Designing a minibinder for a DUF6285 protein

The target is a DUF6285 domain-containing protein from Dongia, and the sequence used may be a single domain of it.

Target sequence: MKQRPGPDALVEAALATLQEELLPGLKGRQKYLGAMIARALQVARATQAAAHELEAEERASLSRLYERRIEGDLVEARRQLAADIRARRFQPGSPAETRLLDHLVETTAHDLRIANIKYLAQRQRRHGAESAV

The site is mostly helical, with nonpolar patches bordered by charged residues. The starting minibinder has 71 residues and three helices.

Starting sequence: DDDDDDDDSYERVIRVLERQVALLAEAFFADFPDEDDMDEEEYEELEEQAEELFEAFLEGLRIGFYLKELQ

Here is the predicted structure of the unmutated complex.
Amino acid sequence: MKQRPGPDALVEAALATLQEELLPGLKGRQKYLGAMIARALQVARATQAAAHELEAEERASLSRLYERRIEGDLVEARRQLAADIRARRFQPGSPAETRLLDHLVETTAHDLRIANIKYLAQRQRRHGAESAV
Amino acid sequence: DDDDDDDDSYERVIRVLERQVALLAEAFFADFPDEDDMDEEEYEELEEQAEELFEAFLEGLRIGFYLKELQ
């Protein structure tokens, strides 16, 4: 039987307490500051929970971009991609440019869940017909 | 005098990254309180603090890495 919560559980408890017990009673400046704190805690929690999945998805996406299995350090892979972009190695209108732009969009799409899970649900309702099709 | 139709891939990458940052910011600030019950100067100070928080979030993301490397 575990006797102590881990860091993720502590952040979750702090966030829940802030949102359920403190924020409803705040107004004006203090409510805005409280929203900032709540967002920071939610982002910190979501980032830790998603770390391995984000790296796996990034590696798969880079492998599709370069049409080869990307192995090794992802930081080096990112530096190489930045260098290739600076060197104009992706010709306008080419299939490689399309894969590059898709990679960048995919990377950010994963980060939207980290930024605000409620926003993803709201976005799906606004675009529900497009998503269902 | 720039012609968007002749942009190279670098310029297209920058436009994609800026668009995606806008989406991230929209998500990040979605539930933030409106200006109600605050004066304009107070609200602007809070927005600046919130933007600094967003910048710290962005720096931890891969898109933040690319923006820094490509500017």
């Amino acid at each position: 039987m575990k006797q102590r919560p881990g860091p993720d559980a502590l952040v979750e408890a702090a966030l829940a307490t802030l949102q359920e017990e403190l924020l409803p009673g705040l107004k004006g400046r203090q409510k805005y500051l409280g929203a900032m704190i709540a967002r920071a805690l939610q982002v910190a929690r979501a980032t830790q929970a998603a770390a391995h999945e984000l790296e796996a998805e990034e590696r798969a996406s880079l492998s599709r971009l370069y049409e080869r299995r990307i192995e090794g350090d992802l930081v080096e892979a990112r530096r190489q991609l930045a260098a290739d972009i600076r060197a104009r190695r992706f010709q306008p209108g080419s299939p490689a440019e399309t894969r590059l732009l898709d990679h960048l969009v995919e990377t950010t799409a994963h980060d939207l869940r980290i930024a605000n899970i409620k926003y993803l649900a709201q976005r799906q309702r606004r675009h529900g017909a497009e998503s269902a099709v | 005098d720039d012609d968007d139709d002749d942009d190279d891939s670098y310029e297209r990458v920058i436009r994609v990254l800026e668009r995606q940052v806008a989406l991230l910011a929209e998500a990040f600030f979605a539930d933030f309180p409106d200006e109600d019950d605050m004066d304009e100067e107070e609200y602007e100070e809070l927005e600046e603090q919130a933007e600094e928080l967003f910048e710290a979030f962005l720096e931890g993301l891969r898109i933040g890495f690319y923006l820094k490397e490509l500017q």

Binder helix 1 runs past target I85, L104 and Y119, helix 2 covers target Y32 and M36, and helix 3 lies against target R78 and A82. All structures and effects on binding are computed estimates, untested by experiment. Each trial mutates the parent sequence, meaning the best design so far.

Trial 1. What happens with L23Q and L24M in helix 1 and Y66R in helix 3? Result: The design ranks worse. Binder Y66 packs against target R78, L81 and L104, whereas arginine keeps only L104 and hydrogen bonds to T107 and T108. Binder M24 holds target L112 but loses T108 and D111, and Q23 makes no lasting contact. Reduced nonpolar packing may be the cost, though no single mutation can be blamed.

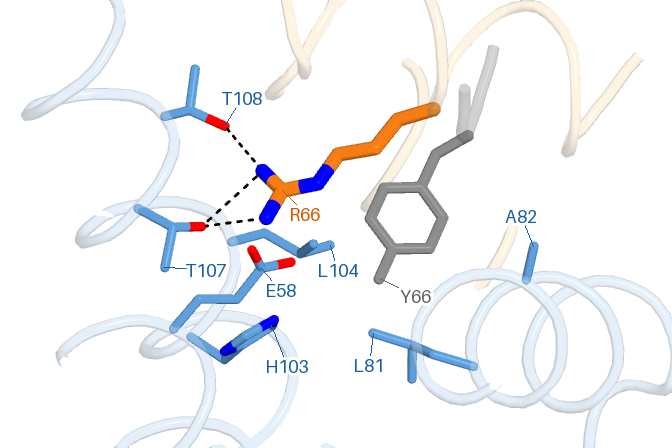
Y66R near target L81, L104, T107 and T108, with the old side chain gray, the new one orange and target residues blue. In every panel, a dashed line is a polar contact in that particular model; a bond that most other predictions lack is treated as absent in the text.

Trial 2. How do D8L in the opening loop and I63V in helix 3 fare? Result: Predicted binding is about the same. Leucine gives up the aspartate's salt bridge to target R88 and only grazes P92, so that bridge appears dispensable. Either side chain at binder position 63 just brushes target T108. The parent sequence stays.

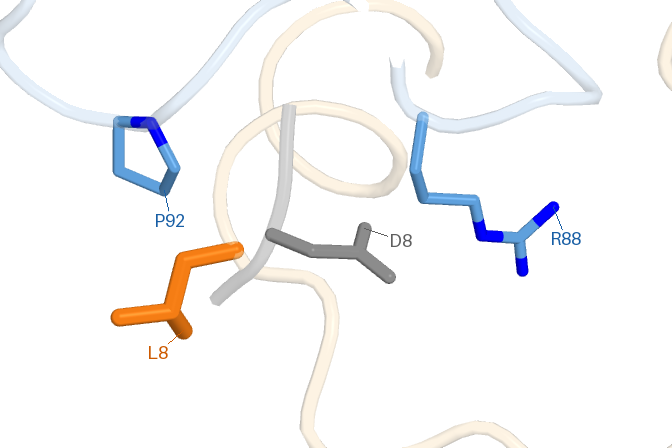
D8L with target R88 and P92.

Trial 3. What follows from S9T in helix 1 and R62M in helix 3? Result: The pair is predicted to be harmless, without a gain. Threonine preserves serine's hydrogen bonds to target E97 and the F90 backbone. Methionine loses arginine's salt bridges to target E58 and D111 but still packs against E58, R78 and T107. Removing a positive charge beside target R78 may offset the loss.

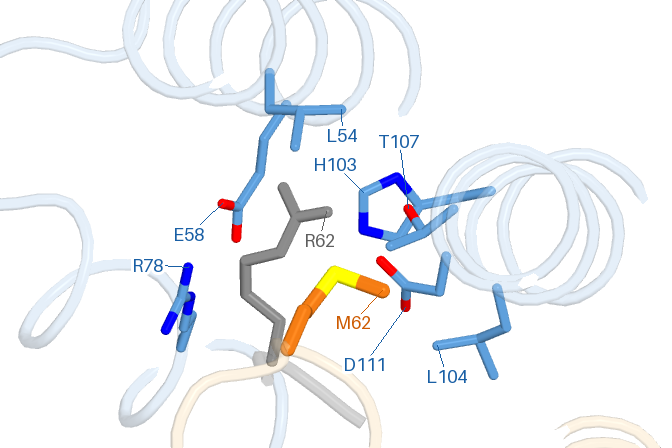
R62M with target E58, R78, T107 and D111.

Trial 4. What about Y10M in helix 1 and P33D in the following loop? Result: The ranking hardly moves. Methionine covers target I85 and R88 as tyrosine does, and adds R86, suggesting that the ring is optional. Aspartate trades proline's packing on target K31, Y32 and A35 for a salt bridge to K31.

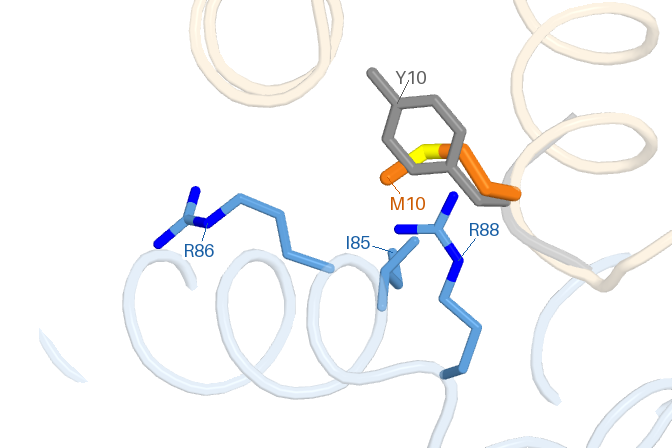
Y10M with target I85, R86 and R88.

Trial 5. What do D7G in the opening loop, V16K in helix 1 and R62K in helix 3 do? Result: The design ranks better. Binder K16 reaches further than valine, packing on target L104 and hydrogen bonding to the V133 backbone. Binder K62 keeps the salt bridge to target E58 and swaps the one to D111 for a backbone hydrogen bond, while also bonding to H110. Binder position 7 only skims target P92, before and after. The new hydrogen bonds may help, but the credit cannot be divided. All three mutations enter the parent sequence.

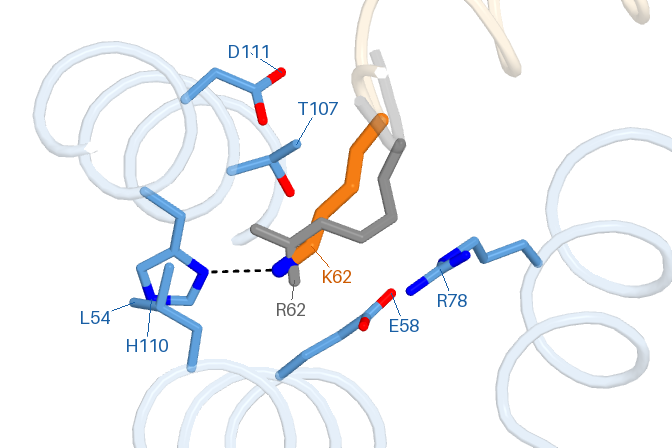
R62K with target E58, R78, H110 and D111.

Trial 6. How do the loop mutations F32Y and L61F compare? Result: Predicted binding holds level. Tyrosine retains phenylalanine's packing on target Y32, A35 and M36 but loses R39. Binder F61 adds target A115 to leucine's contacts with D111 and I114, while binder F57 loses I114. The extra bulk may merely redistribute packing.

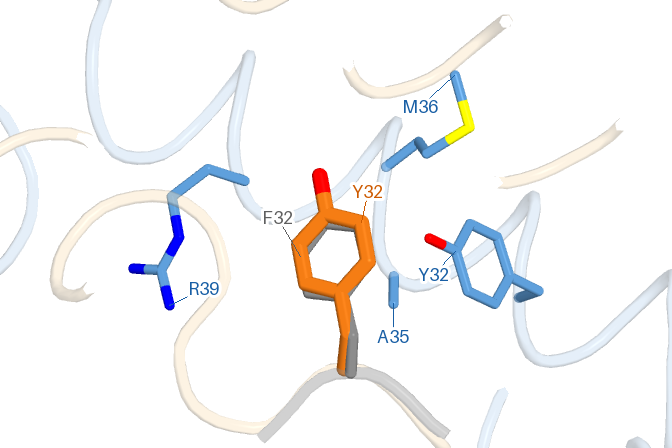
Binder F32Y with target Y32, A35, M36 and R39.

Trial 7. What comes of L61S, just before helix 3, and I63V within it? Result: Predicted binding is stronger. Serine keeps target D111 and releases I114, while valine keeps T108 and the backbone hydrogen bond to D111 but releases T107. Nearby, binder K62, F65 and Y66 gain packing on target R78, V75 and T107, respectively. Smaller side chains may let helix 3 settle against the target. I63V brings no gain in trial 2, but its companion and parent differ there, so L61S is not isolated. Both mutations join the parent sequence.

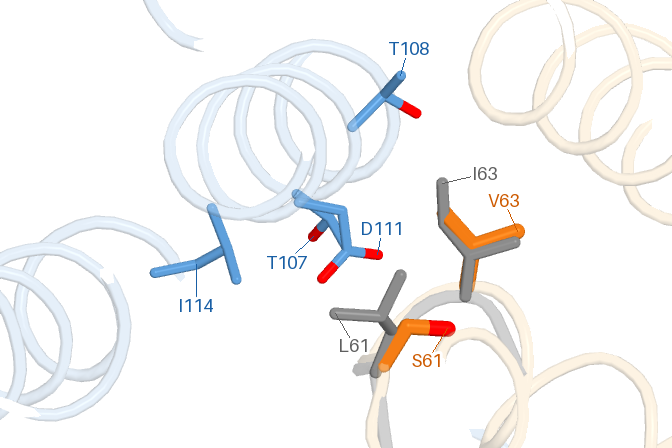
L61S and I63V with target T107, T108, D111 and I114.

Trial 8. What is the effect of the loop mutation F32M with K62E in helix 3? Result: The design ranks about the same. Methionine keeps phenylalanine's contacts except target R39. Glutamate loses the salt bridge and puts negative charge near target E58 and D111, yet retains the hydrogen bonds to H110 and D111. Together with R62M, this suggests that binder position 62 need not be positive.

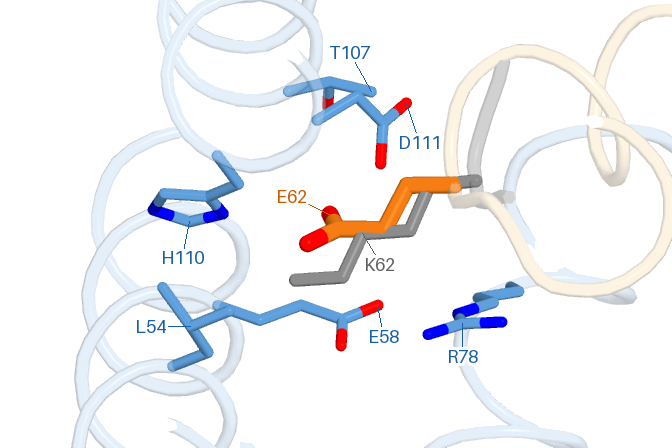
K62E with target E58, R78, H110 and D111.

Trial 9. How does D8S in the opening loop fare with E47M and A50G in helix 2? Result: No clear change is predicted. Serine drops the salt bridge to target R88, and glycine gives up alanine's packing on target Y32 and M36. Binder position 47 scarcely reaches the target in either form. A new salt bridge from binder E69 to target R86 may compensate.

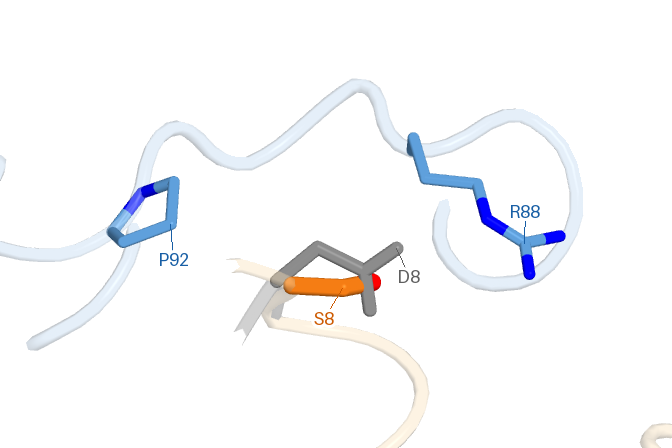
D8S with target R88 and P92.

Trial 10. What do Q20M and E26D in helix 1 and Y43W in helix 2 bring? Result: They are predicted to be harmless. Methionine replaces glutamine's hydrogen bonds to target T108 and the L104 backbone with packing on L104, V105 and T108, apparently an even exchange. The shorter aspartate still touches target Y119 but loses its hydrogen bond. Tryptophan rests on target Y32 as tyrosine does.

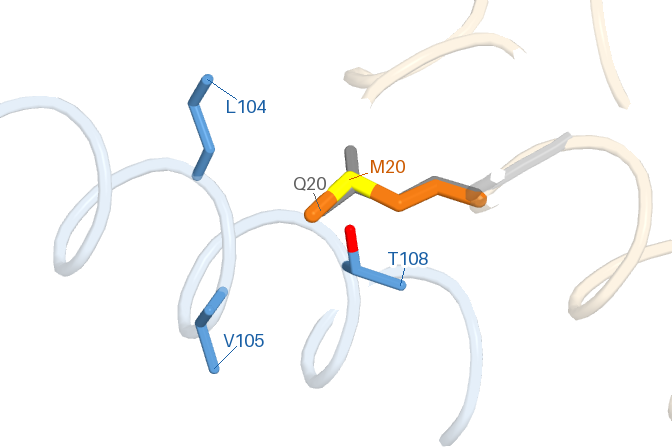
Q20M with target L104, V105 and T108.

Trial 11. What happens with Y43L and L46I in helix 2? Result: The design ranks level with the parent sequence. Binder L43 loses hold of target Y32, and I46 keeps Y32 and L33 but loses R29. Binder Q49 and A50 also leave target M36. The contacts do not explain why so much lost packing costs so little.

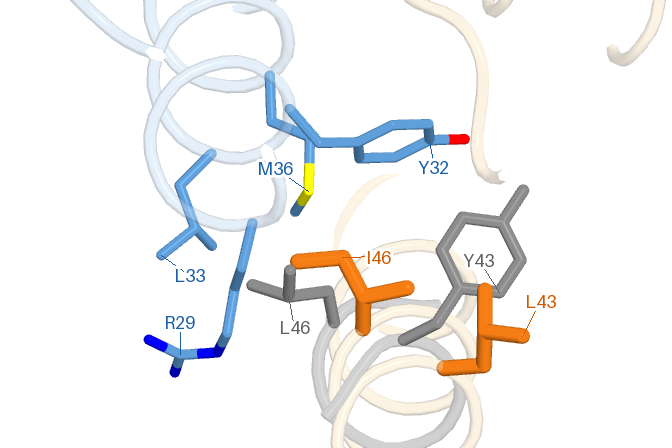
Y43L and L46I with target R29, Y32, L33 and M36.

Trial 12. How do Y10D in helix 1 and A30S in the following loop perform? Result: Predicted binding is little changed. Aspartate keeps target I85 and R88, loses R86, and forms a salt bridge with R88, which plausibly suits this positive edge. Serine exchanges alanine's backbone hydrogen bond to target R39 for a bond to N116 and packing on Y119. Binder S9 shifts from target F90 toward P92.

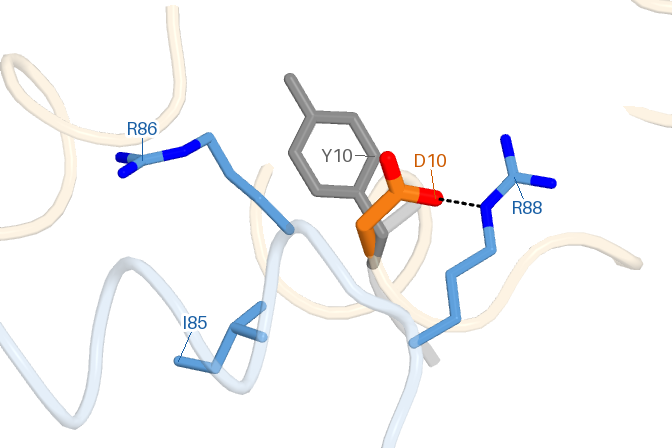
Y10D with target I85, R86 and R88.

Trial 13. What about Y66W and L70E in helix 3? Result: The pair is predicted to be harmful. Tryptophan keeps target R78 and L81, trading T107 for A82 and L104. Glutamate abandons leucine's packing on target A82 and I85 and only grazes R86. A charged side chain probably suits that nonpolar patch poorly, although the larger ring at binder position 66 may share the blame.

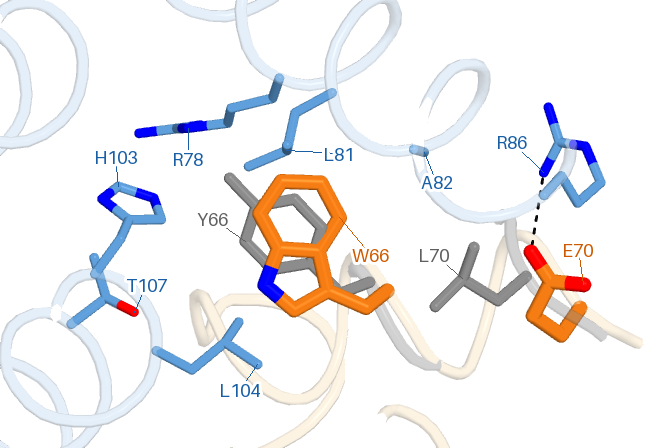
Y66W and L70E with target R78, L81, A82, R86 and L104.

Trial 14. What follows when the loop mutation F32Y accompanies Y66H in helix 3? Result: The ranking stays about the same. Binder Y32 keeps target Y32 and M36 but loses A35 and R39. Histidine touches target L104 in place of R78, L81 and T107. Tyrosine's contacts at binder position 66 therefore seem replaceable, so their loss alone is unlikely to explain trial 1.

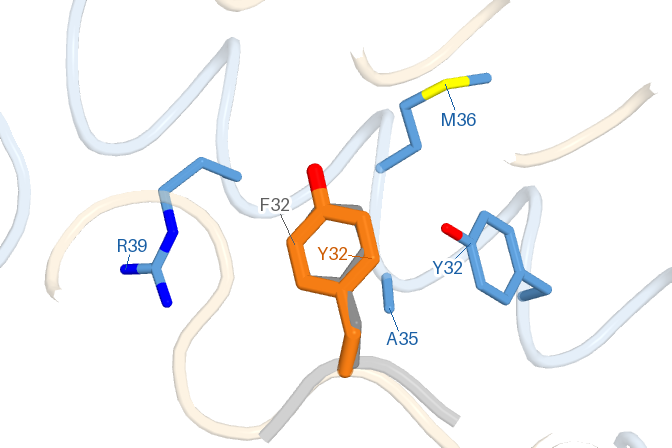
Binder F32Y with target Y32, A35, M36 and R39.

Trial 15. How do D8N in the opening loop and L70I in helix 3 compare? Result: Both together are predicted to be harmless. Asparagine forfeits the salt bridge to target R88. Isoleucine preserves leucine's packing on target A82 and I85, which, set beside L70E, is consistent with a preference for a nonpolar side chain there.

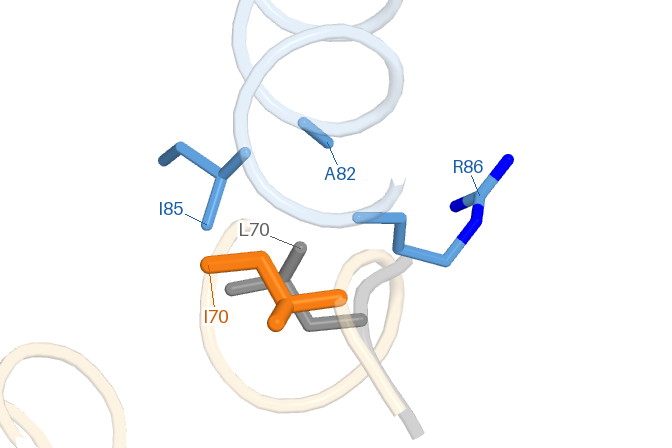
L70I with target A82, I85 and R86.

Trial 16. What do S9T and K16R in helix 1 and E42D in helix 2 do? Result: Predicted binding is neither clearly stronger nor weaker. Threonine again keeps the hydrogen bonds to target F90 and E97. Arginine loosens lysine's contact with target L104, and the shorter aspartate slips from target R29. Binder E45 forms a salt bridge with R29, perhaps compensating.

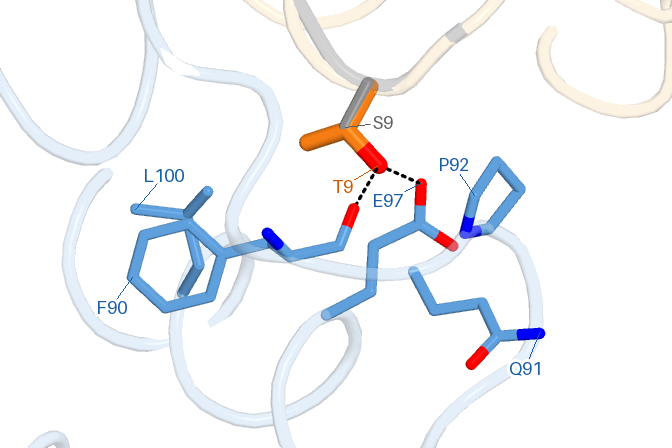
S9T with target F90, P92 and E97.

Trial 17. What comes of V13F and F28Y in helix 1? Result: The design ranks much like the parent sequence. Phenylalanine covers target I85, L100 and L104 as valine does, while tyrosine retains the contacts of binder F28 with target R39 and V43. Helix 1 gains packing on target L104, but helix 3 loses contacts with V75, R78 and T107, which may cancel any benefit.

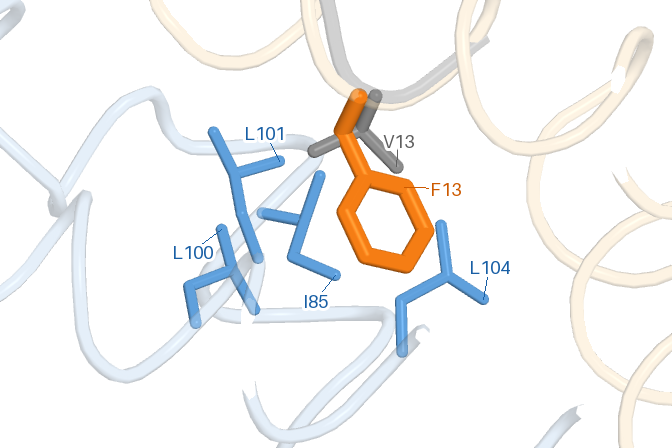
V13F with target I85, L100, L101 and L104.

The best design comes from trial 7 and carries D7G, V16K, L61S, R62K and I63V. It ranks better than the start, and its interface is predicted with confidence.

Final sequence: DDDDDDGDSYERVIRKLERQVALLAEAFFADFPDEDDMDEEEYEELEEQAEELFEAFLEGSKVGFYLKELQ

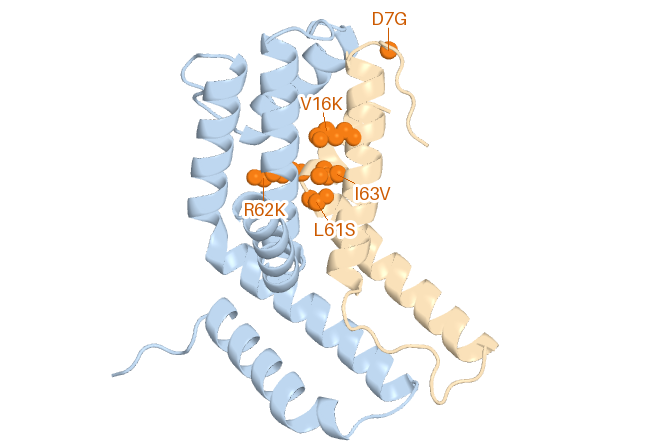
The final complex, with the target pale blue, the binder pale orange and side chains that differ from the start shown as orange spheres.

What does this target want? The predictions favor nonpolar side chains at binder position 13, against target I85, L100 and L104, and at position 70, against A82 and I85. Binder F28, F32, L53 and F57 cover the patch around target M36, R39 and V43, although the last two are never varied. Serine or threonine suits binder position 9, facing target E97.

Near target D111, the favored combination is a small S61 and V63 flanking K62, which comes in alongside G7 and K16. Hydrogen bonds from position 62 appear to survive a change of charge, and the salt bridge from position 8 seems optional. Tyrosine or histidine serves at position 66.

The predictions argue against combining Y66R with L23Q and L24M, or Y66W with L70E. Both sets put a charge where a binder side chain packs against nonpolar target residues, and a similar number of contacts alone is a poor guide to how a design will rank.